# Tuning a minibinder against the ribosomal silencing factor RsfS

Target, RsfS from an unclassified Planctomycetota bacterium: MTPRQLALLAAEVCDEKKAKEIIVLDVRKITTISDYFIVCSTTNERQARAIAEGMRMRMKELGRREMGVEGIEDARWVLQDFGDIVLHIFHESQREFYDIEGLWADAKQVRWKKASKKS

Starting binder, 63 residues: MKVSAEELIKILEELKEKNPEDEEAYDTLISMLKKNDFDKMSETTRQIFVIIISALAEKVEKQ

In silico complex, binder last:
Amino acid sequence: MTPRQLALLAAEVCDEKKAKEIIVLDVRKITTISDYFIVCSTTNERQARAIAEGMRMRMKELGRREMGVEGIEDARWVLQDFGDIVLHIFHESQREFYDIEGLWADAKQVRWKKASKKS
Amino acid sequence: MKVSAEELIKILEELKEKNPEDEEAYDTLISMLKKNDFDKMSETTRQIFVIIISALAEKVEKQ
């Protein structure tokens, strides 16, 4: 599974848990830190933990390690490092403070939803 | 060269003082750096903290 496919999987996990403002950023040309950032917003601590646990389980099924997780206790910004991708889970009250879209405005956003409906 | 958790926390405390309306968000970041052993975080995670905090500092400077 490619880093791009992993990023799309992360977006699906966020969507399954009803997260809002889900974006996938291709950061390969912006930084050497990782290939993709996946960002979403949550309304409560349980939702954020459910996303993080769901993602950990999906990666475990694929034989992939969670390299680190930060912020799970407060659940205002949860950072899950999987190497090729990084998942960012923000409480909605703090999403605008970080201005993720502005901070990585040069990164290409990857379409993660299923094919668009045609009219 | 290397940025320490203490240096990052000092920056965040200064930004918090300049922006009391964002106190909770700054306190969240400070708490994350204090509760976790920053030196034991992955290099990826450490770099992300530095990038975000630098961006916040730049944004406050432009206010």

The site centres on target strands carrying Phe37, Trp77, Leu79 and Val86, bordered by charged residues such as Glu70 and Asp81. A neighbouring, largely helical stretch presents Gln94, Phe97, Tyr98 and Leu103. The binder covers this surface with helices 2 and 3 and their connecting loop.

All structures and binding effects here are computed, not measured. Each design modifies the current lead, initially the starting binder, and substitutions carry forward only where stated.

## A25F

Predicted binding drops with A25F. In binder helix 2, Phe25 keeps alanine's contacts with target Gln94 and Phe97 and adds a backbone hydrogen bond to Tyr98. However, binder Leu29 loses target Phe97 and binder Ile52 loses Tyr98, so the ring may crowd its neighbours.

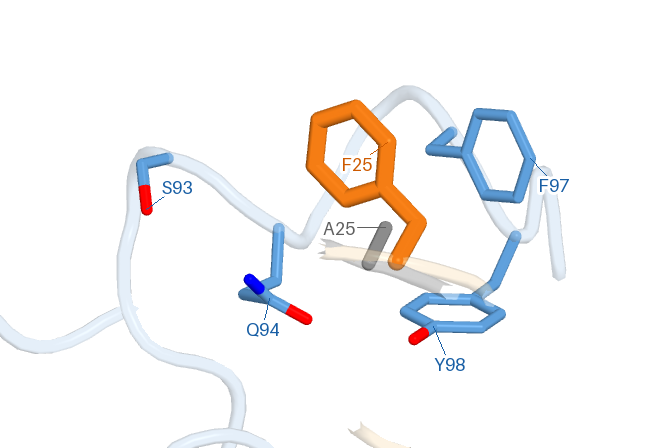
A25F beside target Gln94, Phe97 and Tyr98, with the old side chain gray, the new one orange and target residues blue. Throughout, dashed lines are the polar contacts of just the one model drawn; the text follows the consensus of the predictions, so the two can differ.

## Y26A and F49M

This pair is predicted to make the binder bind worse. Ala26 only grazes target Phe97, where tyrosine rests against it, while Met49 preserves the contact with target Trp77. Lost aromatic packing is one plausible cause.

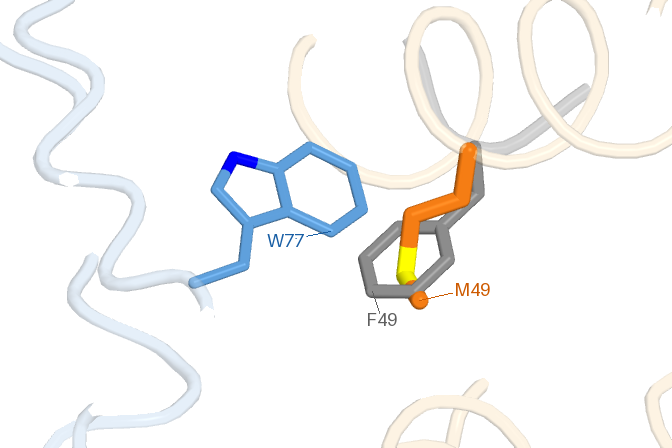
F49M beside target Trp77.

## D22K and L56Y

The computed result is a loss relative to the current lead. Binder position 22 shifts from target Phe97 to Asp99, and position 56 leaves Phe97 for Trp77, Leu103 and the Tyr98 backbone. Binder Tyr26 and Leu29 also lose Phe97, suggesting that uncovering this ring is costly.

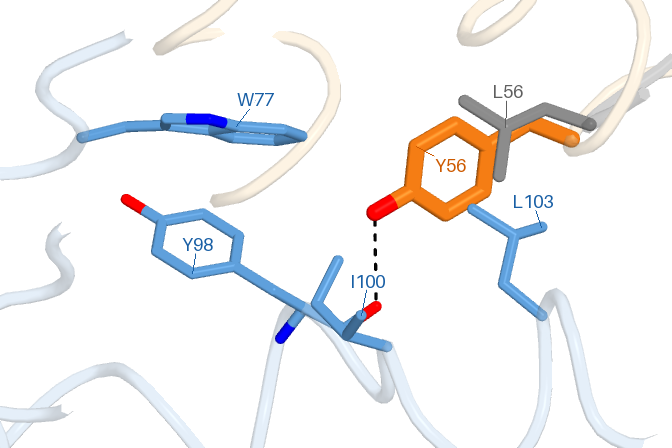
L56Y among target Trp77, Tyr98 and Leu103, with the old binder laid onto the new pose.

## M41Y, T44M, I48F and A55F

Modelling estimates that these substitutions greatly diminish binding. No reliable pose emerges, so the new contacts are unknown. All four add bulk, and binder Ile48 already nestles among target Ile33, Phe37, Trp77 and Leu79, so overfilling is a reasonable guess.

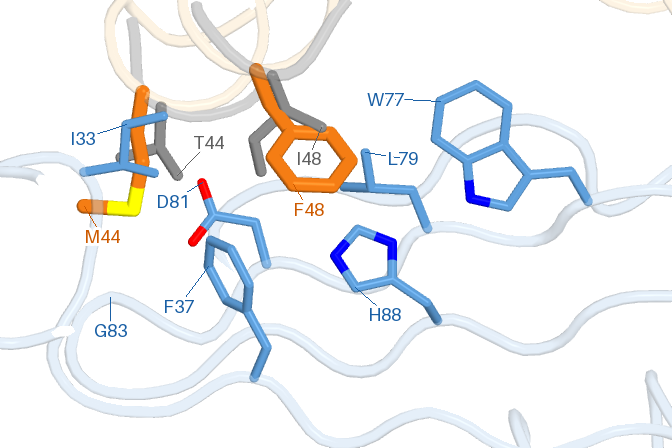
I48F and T44M with target Ile33, Phe37, Trp77 and Asp81.

## I52G

The I52G variant shows reduced predicted binding. Isoleucine in binder helix 3 lies against target Trp77 and Tyr98, whereas glycine scarcely reaches Leu103. The change probably leaves a cavity and may loosen the helix.

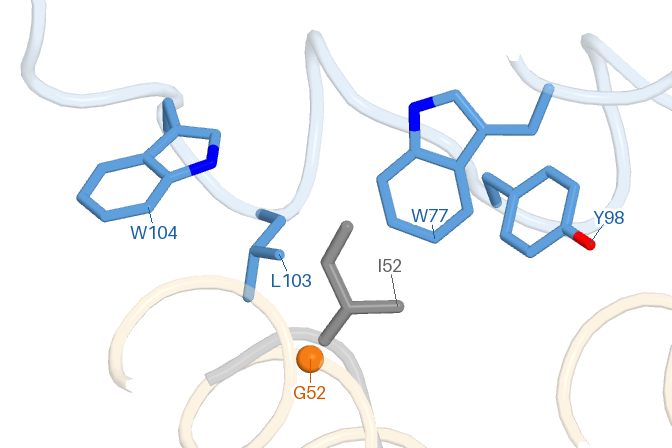
I52G beside target Trp77, Tyr98 and Leu103.

## D22M, A25P, N36Y and T45W

This variant is modelled as a far worse binder than the current lead. Trp45 extends beyond target Leu79 to Gly68, Val69 and Glu70, but the hydrogen bonds to target Glu70, Asp81 and the Ile33 backbone disappear. Proline may also strain helix 2, though no single substitution can be blamed.

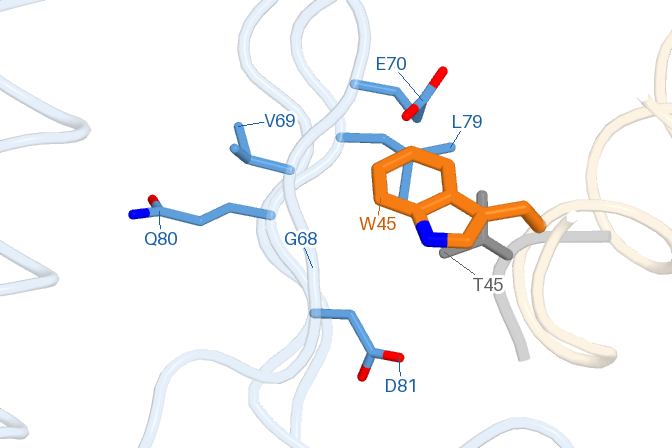
T45W beside target Gly68, Val69, Glu70 and Leu79.

## K35D and I48L

Predicted binding stays about level, and the current lead stands. Asp35 gives up lysine's salt bridges to target Glu73 and Asp74. Leu48 occupies isoleucine's pocket, trading target Trp77 for Trp104. Either both changes are tolerated or their effects cancel.

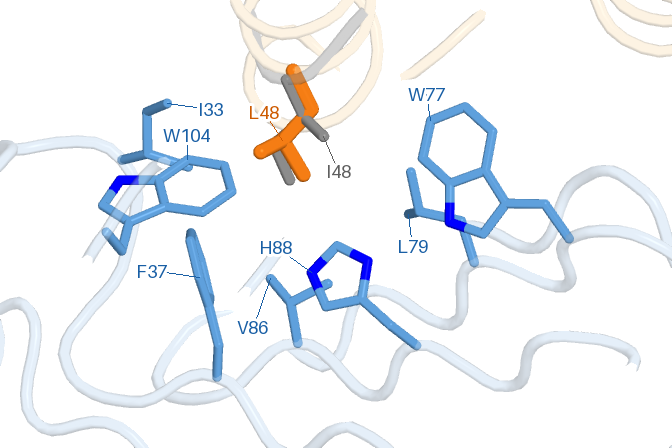
I48L among target Ile33, Phe37, Trp77 and Trp104.

## A25N, S31N, M41V and F49I

These substitutions are expected to make the binder bind worse. Positions 25, 41 and 49 keep their target partners, and position 31 still only brushes target Asp74. Binder Leu29 loses target Phe97, but the contacts offer no clear explanation.

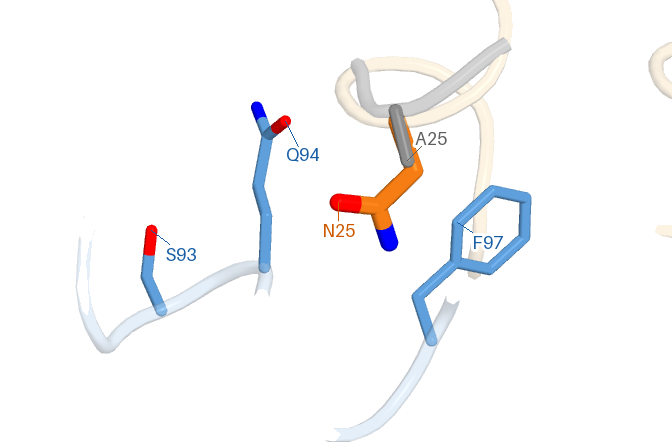
A25N beside target Ser93, Gln94 and Phe97.

## T45I

For T45I, the computed result is a gain, making this the current lead. Early in helix 3, threonine touches only target Leu79, while isoleucine also reaches Gly68, Val69, Glu70 and Asp81. A modestly larger, nonpolar side chain seems to fill this spot without disturbing nearby hydrogen bonds.

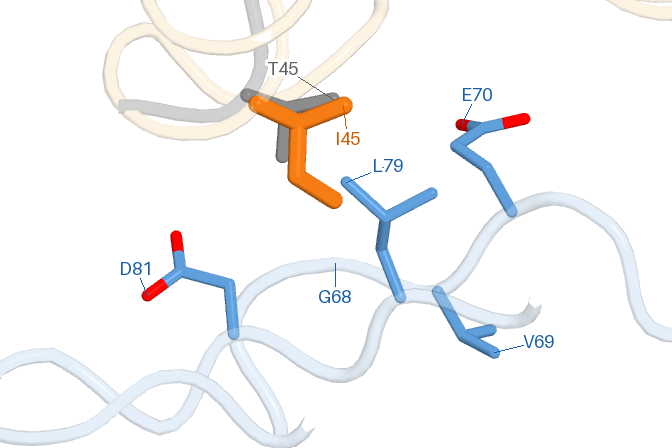
T45I against target Gly68, Val69, Glu70, Leu79 and Asp81.

## A25F and M32I

Modelling estimates that this pair diminishes binding. Phe25 again makes a backbone hydrogen bond to target Tyr98, while Ile32 exchanges methionine's contacts with target Glu70 and Trp77 for Gly71. Binder Thr28, Leu29 and Asn36 all lose contacts, so helix 2 may sit less comfortably.

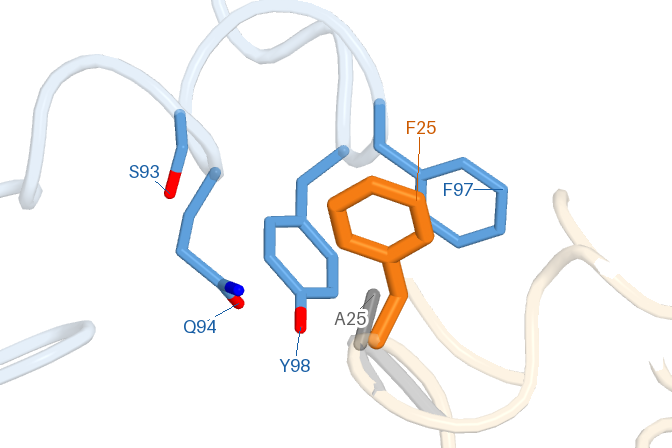
A25F beside target Gln94, Phe97 and Tyr98.

## A25Y, L29V, S42Q and L56F

This variant shows reduced predicted binding. Tyr25 adds target Gln94 and Phe56 adds target Tyr98, but the shorter Val29 misses Phe97. In the binder loop, Gln42 swaps serine's hydrogen bond with target Asp81 for one with the Met67 backbone, and binder Ile45 loses Leu79. These losses may outweigh the extra aromatic packing.

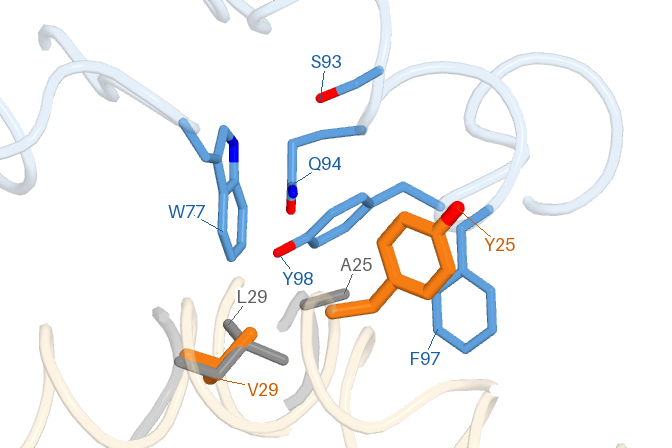
A25Y and L29V with target Trp77, Gln94, Phe97 and Tyr98.

## E24D and A25F

This design is predicted to be a worse binder than the current lead. Asp24 retains the salt bridge to target Arg76 and adds a hydrogen bond to Gln94. As with A25F alone, binder Leu29 and Ile52 lose target Phe97 and Tyr98 respectively, again suggesting crowding.

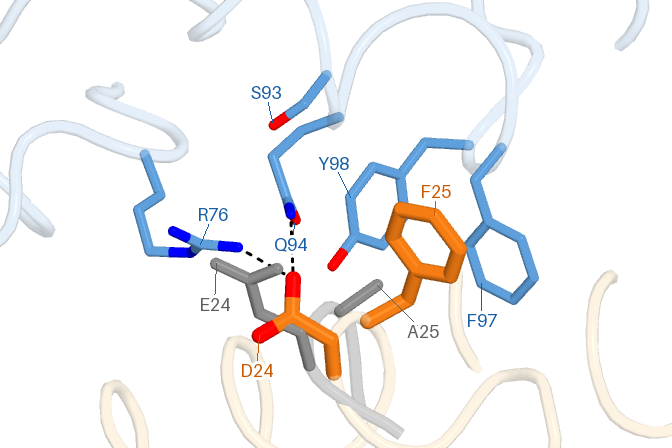
A25F and E24D with target Arg76, Gln94, Phe97 and Tyr98.

## M1S and F49L

Predicted binding rises, and both substitutions join the current lead. Position 1 has no lasting target contact either way, and Leu49 meets target Trp77 just as phenylalanine does. Binder Met32 moves from target Trp77 to Leu79, and binder Ile51 gains Leu103, so repacking may be responsible. Binder Leu29 loses target Phe97 here too, so that loss alone is unlikely to explain the earlier setbacks.

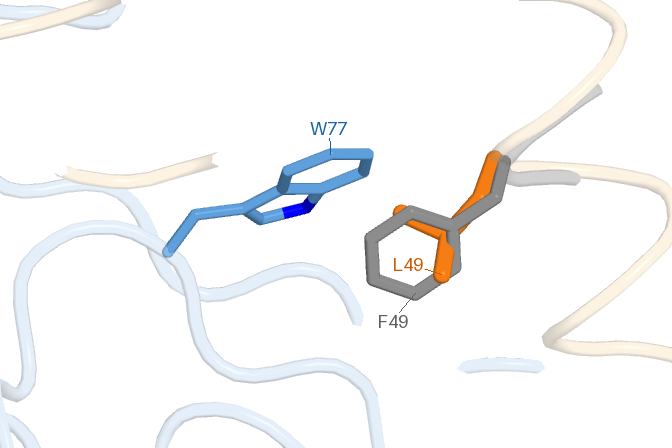
F49L beside target Trp77.

## M41L

M41L is predicted to make the binder bind worse. Both side chains reach target Glu70 from the binder loop. Binder Ile51 slips off target Leu103, but the local contacts do not explain the preference for methionine.

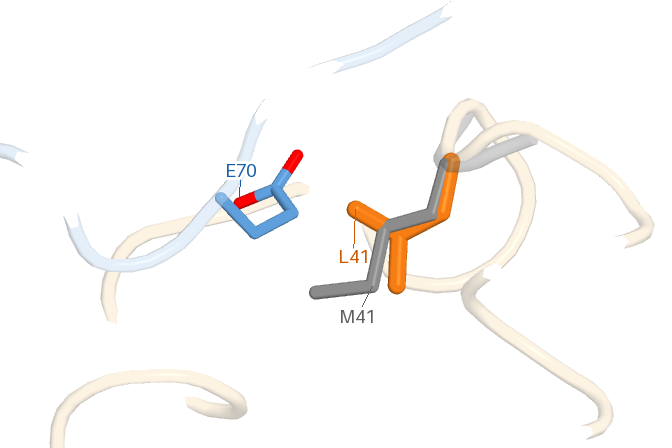
M41L beside target Glu70.

## K59R

The computed result is rough parity, so the current lead stays. Late in helix 3, lysine only skims target Asp99, whereas arginine hydrogen bonds to the Phe97 backbone. Binder Ala25 loses target Gln94, possibly offsetting that bond.

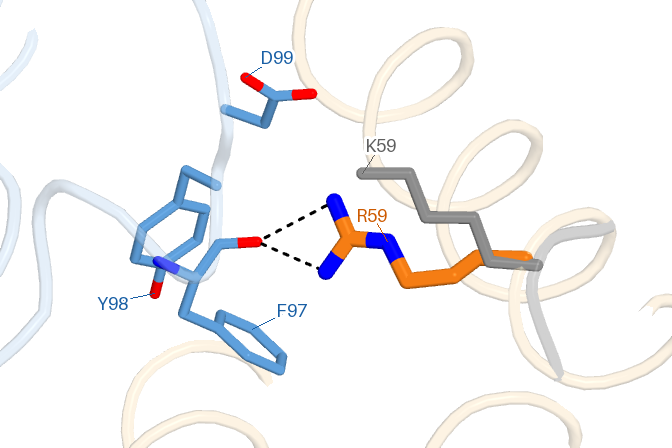
K59R beside target Phe97, Tyr98 and Asp99.

## A25F, M32I, I52V and K59R

Modelling estimates that this combination boosts binding, and it becomes the current lead. Phe25 adds its backbone hydrogen bond to target Tyr98, Arg59 bonds to the target Phe97 backbone, and Ile32 moves from target Glu70 and Leu79 to Gly71. Val52 keeps isoleucine's contacts with target Trp77, Tyr98 and Leu103.

Every earlier Phe25 design ranks below its parent, so context matters. Perhaps the smaller Val52 and the inherited Leu49 let the interface accommodate the ring, but no variant isolates this.

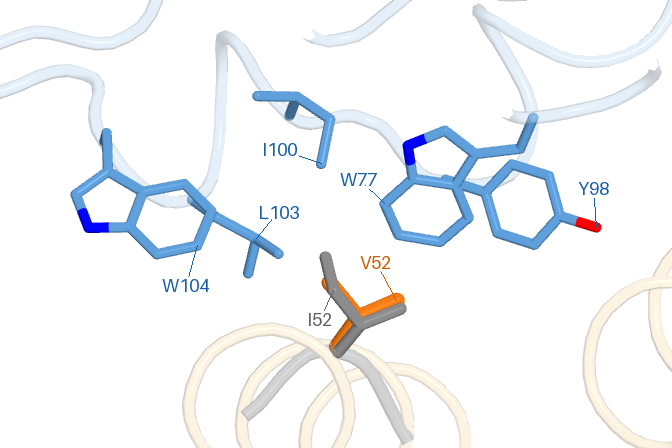
I52V among target Trp77, Tyr98 and Leu103.

## L56A

The L56A variant shows reduced predicted binding. Leucine leans on target Phe97 and Tyr98, and alanine reaches neither. Binder Phe25 and Tyr26 also lose contacts, suggesting that Leu56 helps seat helix 2.

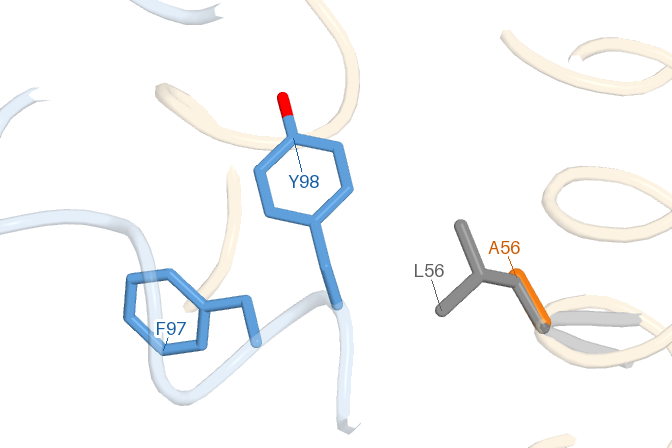
L56A beside target Phe97 and Tyr98.

## F25M, K35I, S42N and L49T

This variant is modelled as a far worse binder than the current lead. Met25 preserves phenylalanine's contacts, and Asn42 still bonds to target Asp81. However, Ile35 forfeits the salt bridges to target Glu73 and Asp74, and the small, polar Thr49 loses target Trp77 and Leu79. Since the K35D design sheds those bridges at no net predicted cost, L49T is the likelier culprit, though unproven.

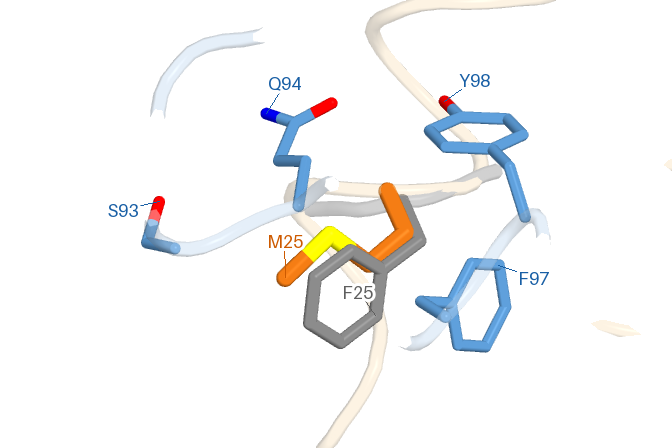
F25M beside target Gln94, Phe97 and Tyr98.

## What RsfS wants from a binder

The best design carries M1S, A25F, M32I, T45I, F49L, I52V and K59R. It is predicted to bind far better than the start, with a confidently modelled interface.

Final sequence: SKVSAEELIKILEELKEKNPEDEEFYDTLISILKKNDFDKMSETIRQILVIVISALAERVEKQ

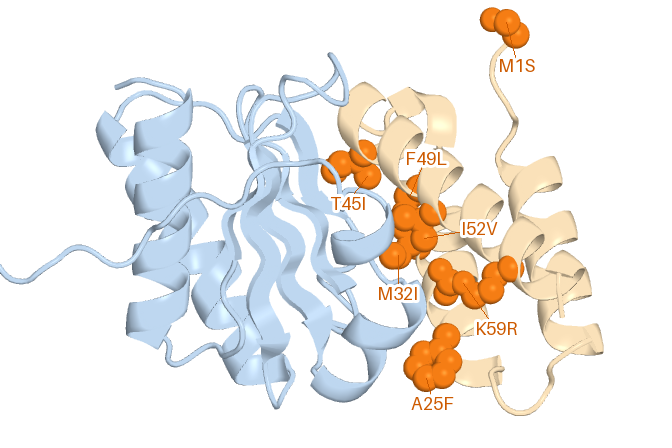
The final complex, with the target pale blue, the binder pale orange and side chains that differ from the start as orange spheres.

The predictions favor medium-sized aliphatic side chains along binder helix 3: Ile45, Ile48 and Leu49 over the target strands, Val52 against target Trp77, Tyr98 and Leu103, and Leu56 against target Phe97 and Tyr98. In helix 2, they favor keeping Tyr26 on target Phe97, while Phe25 succeeds only in combination.

At the rim, the favored design keeps binder Met41 on target Glu70, along with hydrogen bonds from binder Asn36, Ser42 and Thr44 to target Glu70, Asp81 and the Ile33 backbone, respectively. The predictions argue against stripping binder positions 52 or 56 to tiny residues and, less certainly, against a polar residue at 49, proline in helix 2 or bulky aromatics over the target strands.